# Minibinder variants against an SRPBCC family protein

The binder covers a surface of an SRPBCC family protein from Nocardiaceae where helices lie beside strands and loops. The helices present nonpolar side chains bordered by lysines and arginines, while the strands and loops add methionines, aromatic rings and some polar groups.

Target sequence: MAELSISVTRHVNAPVDTVWQVLTDLDNAADTLSGVTSIERLAGEGYAVGTKWRETRKMMGKEASEDMWVAEVDAPTRTVVKANSHGMNYTSGFTLKPDAAGTILEMYFSGESESTSRISKIFTAVFGRLGARVTRKFMAKDLEDIAAKAESLAGK

Starting binder, a helical design of 68 residues: HKTEEEEIKEELDELIEMTKKVMREAKKEGKKIFREAKELIVAFLKLFFIGMADKLEKELDEVEKEND

This is the structural model for those sequences.
Amino acid sequence: MAELSISVTRHVNAPVDTVWQVLTDLDNAADTLSGVTSIERLAGEGYAVGTKWRETRKMMGKEASEDMWVAEVDAPTRTVVKANSHGMNYTSGFTLKPDAAGTILEMYFSGESESTSRISKIFTAVFGRLGARVTRKFMAKDLEDIAAKAESLAGK
Amino acid sequence: HKTEEEEIKEELDELIEMTKKVMREAKKEGKKIFREAKELIVAFLKLFFIGMADKLEKELDEVEKEND
Repeated sequence: MAELSISVTRHVNAPVDTVWQVLTDLDNAADTLSGVTSIERLAGEGYAVGTKWRETRKMMGKEASEDMWVAEVDAPTRTVVKANSHGMNYTSGFTLKPDAAGTILEMYFSGESESTSRISKIFTAVFGRLGARVTRKFMAKDLEDIAAKAESLAGK
Repeated sequence: HKTEEEEIKEELDELIEMTKKVMREAKKEGKKIFREAKELIVAFLKLFFIGMADKLEKELDEVEKEND
């Protein structure tokens, strides 16, 4: 079984409820996340278990779309989003922990596929060092965008 | 002096070259193993790096065609 697991953490100078509002505001996500060109709601209203959307991102002149859905919501501290893409099952999530100065925001990403141990070794050789580093940079950019929006809303 | 975009591009280029090196070794184990590993790697890259995934797929297709 091939598996990749990555997390990135950022301190956000905004209250937990404000960060949560930014994370769960699908209608404005394309304005918040610089990597997202569009969000198309496919099922559900608001942000609840089963809410589903198509997220389009652009990189290096190419667009790719992913259908995503909310698997878990524990407002205002935790949510899990899932997708299946090109034979990969992936799980992404956020945890929010309040502190005296604001919020500790963590983004978690996990991808897995059914494959032989030999193919898993090849995958790990590629991603266990270099691929994980690149993926972490893109995740950190999303957290930077979320933090900037939340801090703006909080008057900071 | 490098922009964040330039740093990401350099790291993705390094990923391509490292992937080609690993996949040349995988090719020695058989065409089925090569193809399945390629499909998994490319699929994962498409989650975040669609432009680079296309480029890597082409590069790995060329590796597959190389003489052993």

Every structure here, like every gain, loss or unchanged result, is estimated by computation rather than measured. Each variant is built on, and compared with, the best design so far, called the template.

## L15K

L15K is computed to be unfavorable. Leu15, in the binder's first helix, rests against target Leu130 and Gly131, whereas the lysine variant cannot be placed reliably. A charge probably suits this nonpolar patch poorly. Leucine stays.

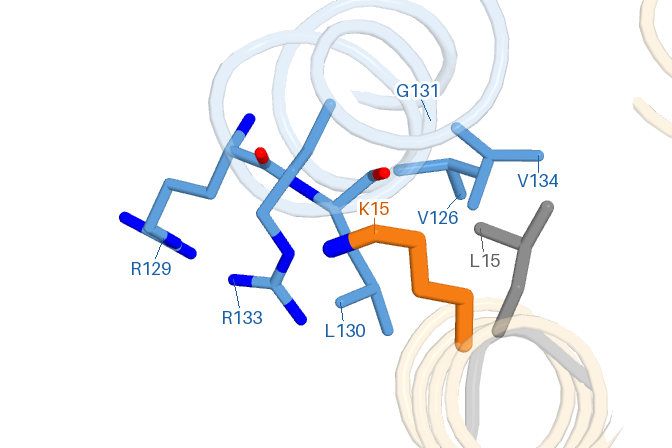
L15K laid onto the template's pose, with the old side chain in gray, the new one in orange and target residues, including Leu130 and Gly131, in blue. The close-ups each come from a single predicted structure, whose polar contacts are dashed; a bond that most other predictions lack is treated as absent in the text.

## I33D

With I33D, the modelled interaction gets weaker. Ile33, in the binder's second helix, lies along target Arg118. Aspartate could in principle pair with arginine, but no dependable arrangement emerges, suggesting that nonpolar contact matters more here. The edit is dropped.

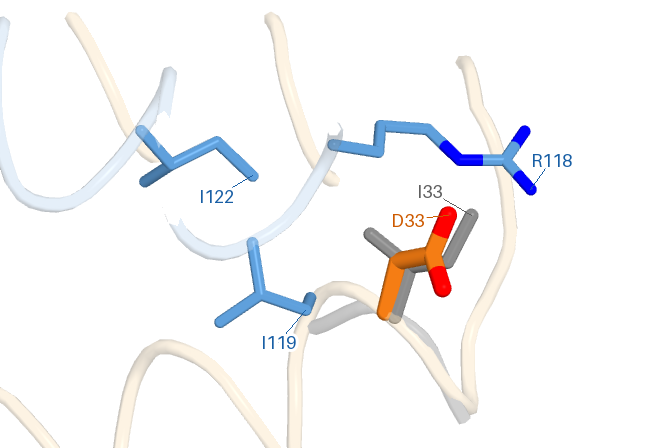
I33D beside target Arg118, Ile119 and Ile122.

## L47I

L47I leaves the modelled interaction about the same. At the end of the binder's second helix, Leu47 touches target Glu66, Tyr90 and Phe109. Isoleucine keeps only Tyr90, and binder Leu40 loses target Ala2. The contacts do not explain why these losses cost so little. The template is unchanged.

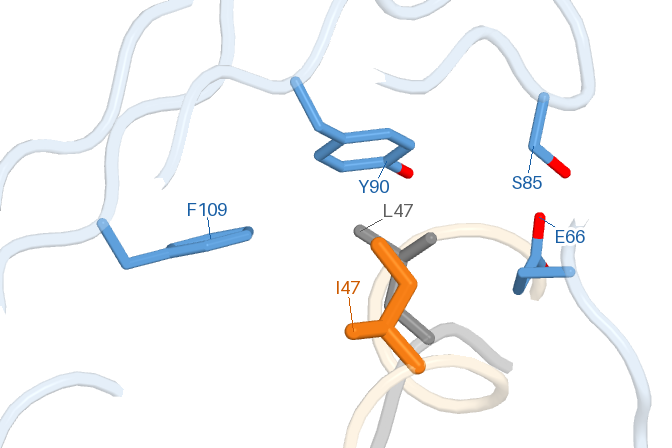
L47I among target Glu66, Tyr90 and Phe109.

## L47Y

L47Y is computed to be strongly favorable. Tyrosine keeps the leucine's partners and also reaches target Ala83, while binder Ile50 gains target Arg57. The larger ring probably fills this site on the strands better, and its hydroxyl may suit the partly polar surroundings. This variant becomes the template.

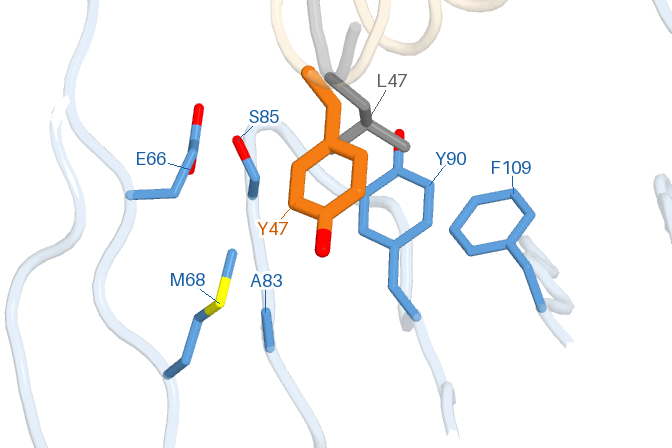
L47Y among target Glu66, Ala83, Tyr90 and Phe109.

## L12W, M18W and G51F

Together, L12W, M18W and G51F make the modelled interaction weaker. Binder Trp12 keeps target Val134 and trades Met59 for Phe138. Binder Trp18 keeps target Val126 and Leu130 and adds a hydrogen bond to the Ala125 backbone. In the binder's loop, Phe51 leans on target Met60 and Lys62, where glycine made little contact.

However, binder Phe49 loses target Val134, and binder Ile50 loses target Arg57. Added bulk or the loss of a flexible glycine may displace the loop, but no single edit can be blamed. None is kept.

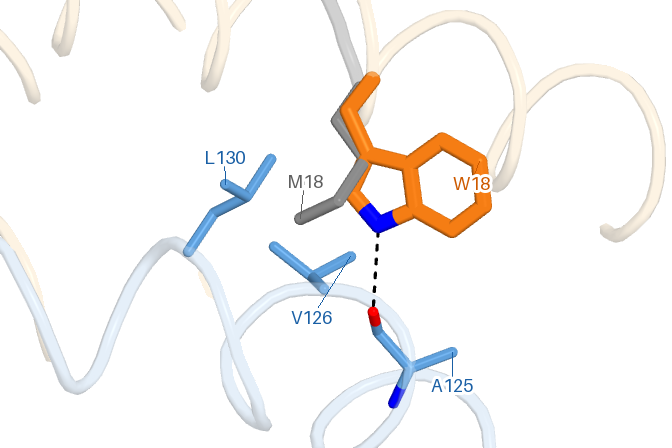
M18W beside target Ala125, Val126 and Leu130.

## Y47M

The modelled interaction gets much weaker with Y47M. Methionine still meets target Tyr90 and Phe109 but gives up Glu66 and Ala83, and the binder's loop loses target Thr135 and Arg57. Since leucine and isoleucine also trail tyrosine, the site seems to reward the ring's shape or its hydroxyl beyond simple hydrophobicity. Binder Tyr47 stays.

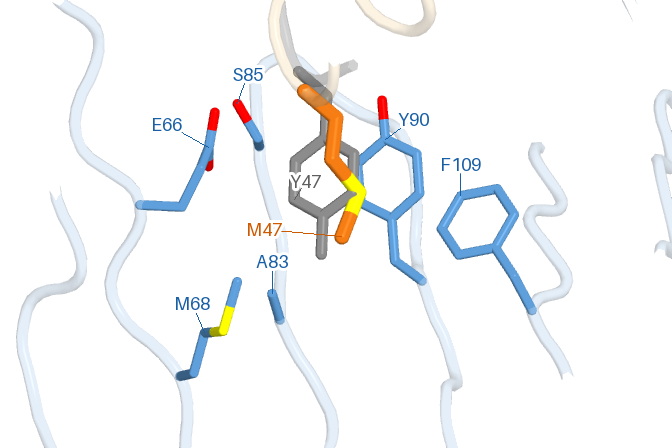
Y47M among target Glu66, Ala83, Tyr90 and Phe109.

## E4F

E4F is computed to be favorable. Glu4, early in the binder's first helix, sits near the similarly charged target Glu144. Phenylalanine removes that pairing and settles against target Lys137, Phe138 and Lys141. Both relief of repulsion and new nonpolar contact may contribute, since lysine stems can support a ring. The edit joins the template.

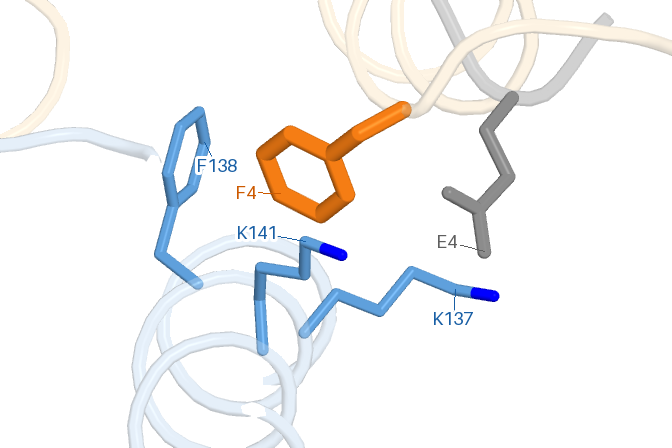
E4F beside target Lys137, Phe138 and Lys141.

## I8W, T19V and F49V

The combination of I8W, T19V and F49V is computed to be strongly unfavorable. In the template, all these positions face the target's helices: binder Ile8 meets Val134, Lys137 and Phe138, binder Thr19 meets Val126, and binder Phe49 meets Val134, Thr135 and Phe138.

The variant's placement is too uncertain to read contacts from. Crowding at position 8 or a cavity at position 49 is plausible, but neither is tested alone. The edits are discarded.

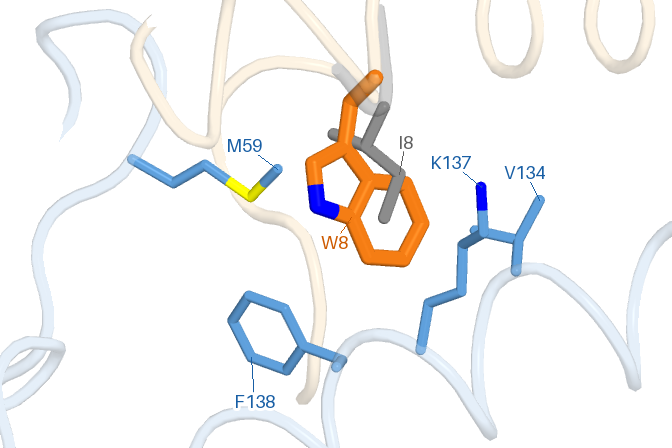
I8W near target Met59, Val134, Lys137 and Phe138.

## I8E, L12Y and I50N

With I8E, L12Y and I50N, the modelled interaction gets weaker. Binder Glu8 only grazes the target where isoleucine was well seated, and nearby binder Phe4 loses target Lys137 and Phe138. Binder Asn50 hydrogen-bonds to the target Glu63 backbone and keeps Ala64, but leaves Arg57 and Lys62.

Binder Tyr12 spreads from target Val134 onto Met59, Met60 and Phe138. The losses apparently outweigh that gain, though the edits cannot be judged separately. The template stands.

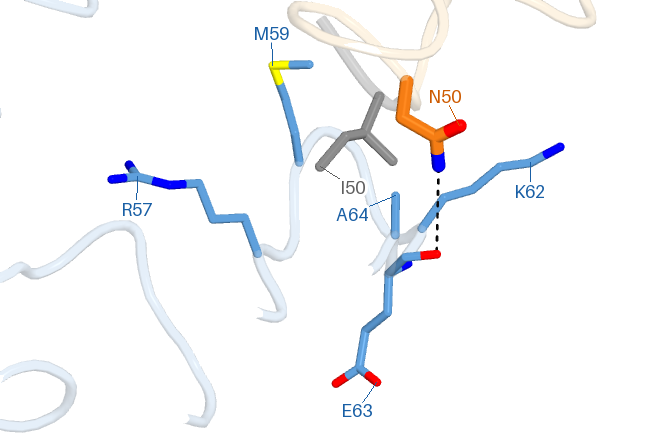
I50N beside target Arg57, Lys62, Glu63 and Ala64.

## I50E

I50E is computed to be roughly neutral. Binder Ile50 lies across target Arg57, Lys62, Glu63 and Ala64, of which glutamate retains only Ala64. Elsewhere, binder Ile41 gains target Val126, while a salt bridge to target Lys137 and a contact with Thr135 disappear. The isoleucine's wider coverage seems dispensable, but the edit offers no advantage and is not adopted.

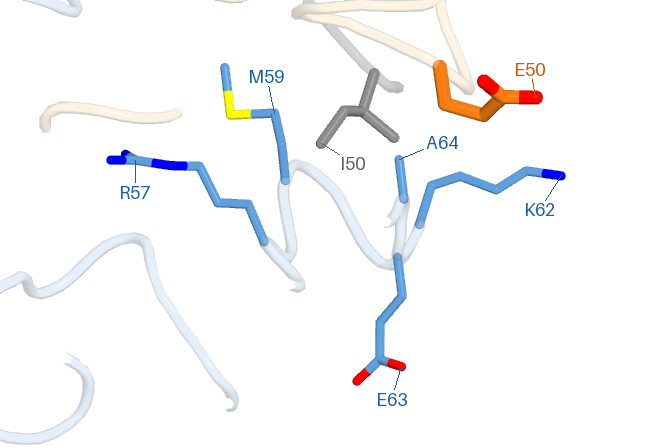
I50E beside target Arg57, Lys62, Glu63 and Ala64.

## L15M, L40Y and K46L

Combining L15M, L40Y and K46L makes the modelled interaction much weaker. Beforehand, binder Leu15 covers target Leu130 and Gly131, binder Leu40 sits among target Ala2, Met88 and Phe123, and binder Lys46 rests on target His86. Afterward, no trustworthy binding geometry is found. Tyrosine may be too large for its site, but either of the other edits could be responsible. None carries forward.

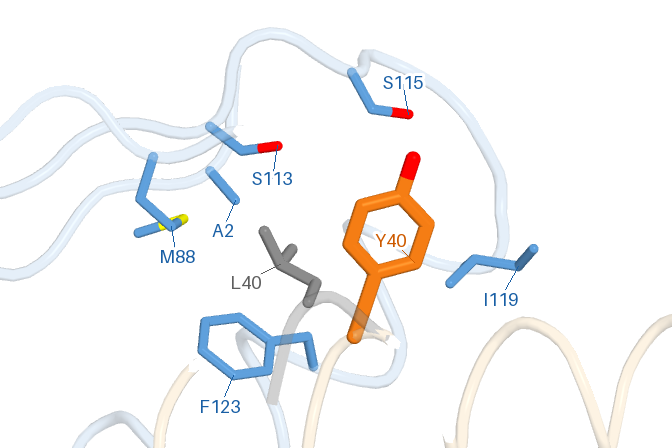
L40Y among target Ala2, Met88, Ile119 and Phe123.

## L45F

L45F makes the modelled interaction much stronger. In the binder's second helix, both the old and new side chains touch target Phe127. Elsewhere, binder Leu12 gains target Phe138 and binder Phe44 loses target Phe123. These shifts hardly explain so large a gain, though two aromatic rings may fit together better than leucine and a ring. The template takes the edit.

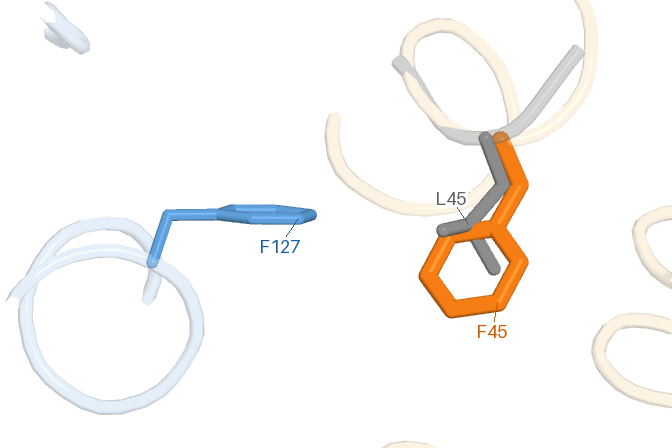
L45F next to target Phe127.

## M52W

The modelled interaction is essentially unchanged by M52W. Met52, in the binder's loop, touches target Met60. Tryptophan adds target Met59, but binder Lys9 loses its own contact with Met60, so the larger side chain may simply exchange one contact for another. Methionine is retained.

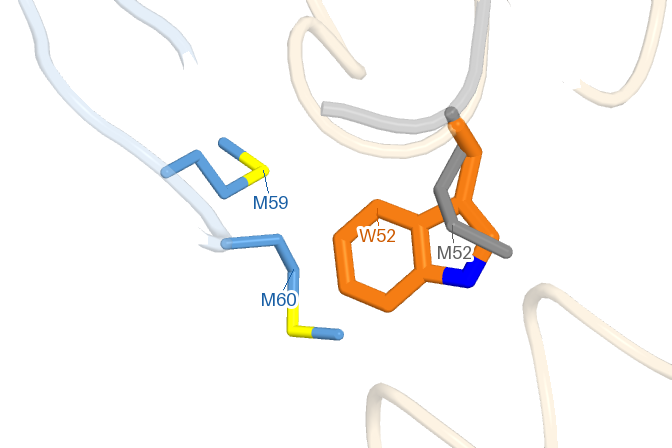
M52W beside target Met59 and Met60.

## L40E

L40E is computed to be unfavorable. Like binder Leu40, glutamate lies against target Met88 and Phe123, and it adds hydrogen bonds to target Ser113 and Ser115. These probably fail to repay the cost of stripping water from a carboxylate in a largely nonpolar site, even with contacts gained elsewhere. Leucine stays.

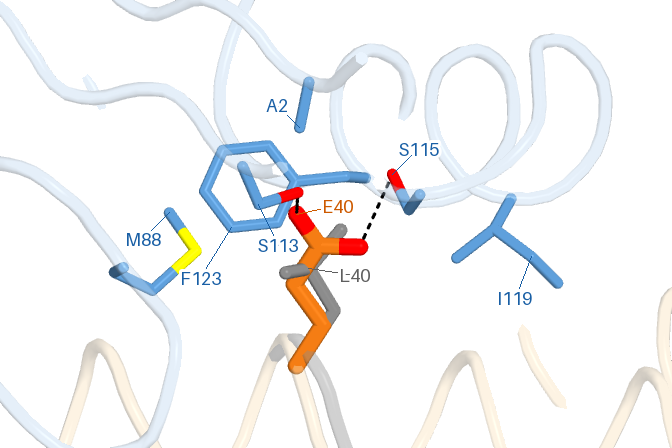
L40E among target Met88, Ser113, Ser115 and Phe123.

## I8A, M18H and F48N

With I8A, M18H and F48N, the modelled interaction gets stronger. Binder Ala8 keeps target Lys137 and Phe138 but loses Val134. Binder His18 keeps target Leu130, leaves Val126 and hydrogen-bonds to the Ala125 backbone. Binder Asn48 makes only glancing contact where phenylalanine met target Phe109, Thr135 and Phe138.

Meanwhile, binder Leu12, Ile41 and Phe44 gain target Met60, Val126 and Phe123, respectively. Smaller side chains may let their neighbors settle closer, but the credit belongs to the set. All three edits enter the template.

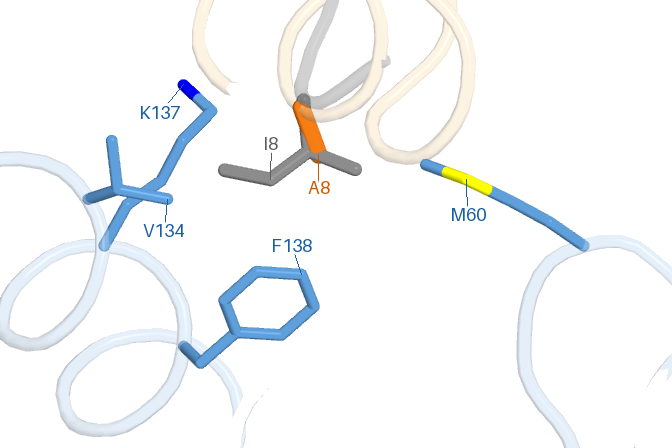
I8A near target Met60, Val134, Lys137 and Phe138.

## E11D

E11D is computed to make little difference. Glu11, in the binder's first helix, forms salt bridges with target Arg133 and Lys137. The shorter aspartate keeps only the Lys137 bridge and touches target Val134, while binder Ile50 gains target Met59. Either acid appears adequate at this basic edge, and the template keeps glutamate.

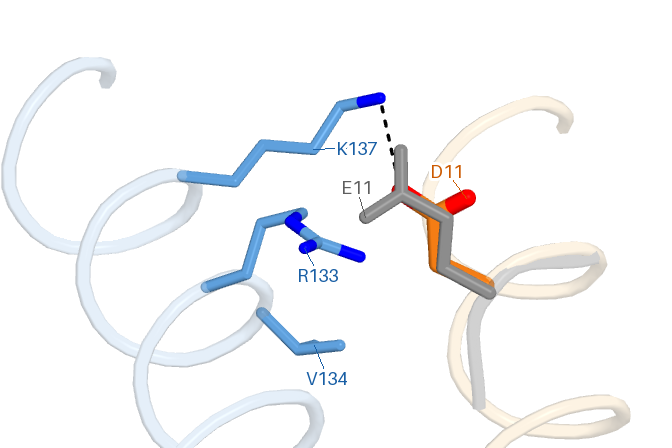
E11D beside target Arg133, Val134 and Lys137.

## The design with E4F, I8A, M18H, L45F, L47Y and F48N

The best design overall carries these six edits, and its modelled interaction is much stronger than that of the starting binder. Its interface is predicted with confidence.

Final sequence: HKTFEEEAKEELDELIEHTKKVMREAKKEGKKIFREAKELIVAFFKYNFIGMADKLEKELDEVEKEND

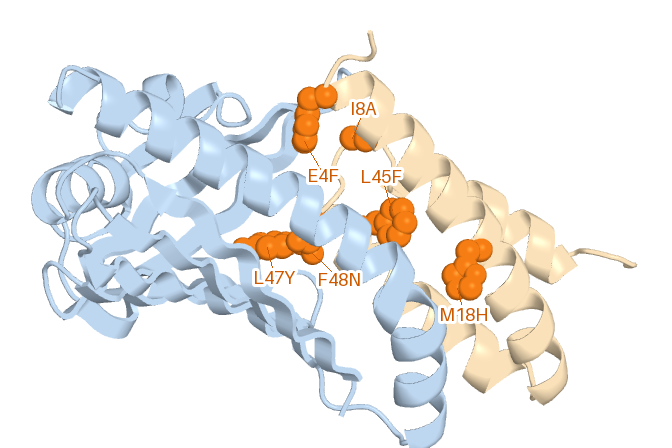
The whole final complex, with the target in pale blue, the binder in pale orange and side chains that differ from the start as orange spheres.

## What this target wants from a binder

The predictions favor aromatic side chains at particular binder positions. Single edits support Tyr47 against the target's strands, Phe45 against target Phe127 and, to a lesser degree, Phe4 between target Lys137, Phe138 and Lys141. Binder Phe44 and Phe49 also make broad contacts in the model, although neither is edited alone.

Around those rings, the predictions favor nonpolar side chains such as binder Leu15, Ile33 and Leu40. The charged replacements tried there are best avoided, even when they add hydrogen bonds. Acidic residues fit instead beside target Arg133 and Lys137, where binder position 11 accepts glutamate or aspartate. Binder loop positions 50 and 52 also show some tolerance.

Bulk alone is no guide to predicted affinity. Each combined variant that introduces large rings is computed to be unfavorable, while binder Ala8, His18 and Asn48 are favored as a group. The predictions thus favor large side chains where they fit without costing their neighbors a place on the target.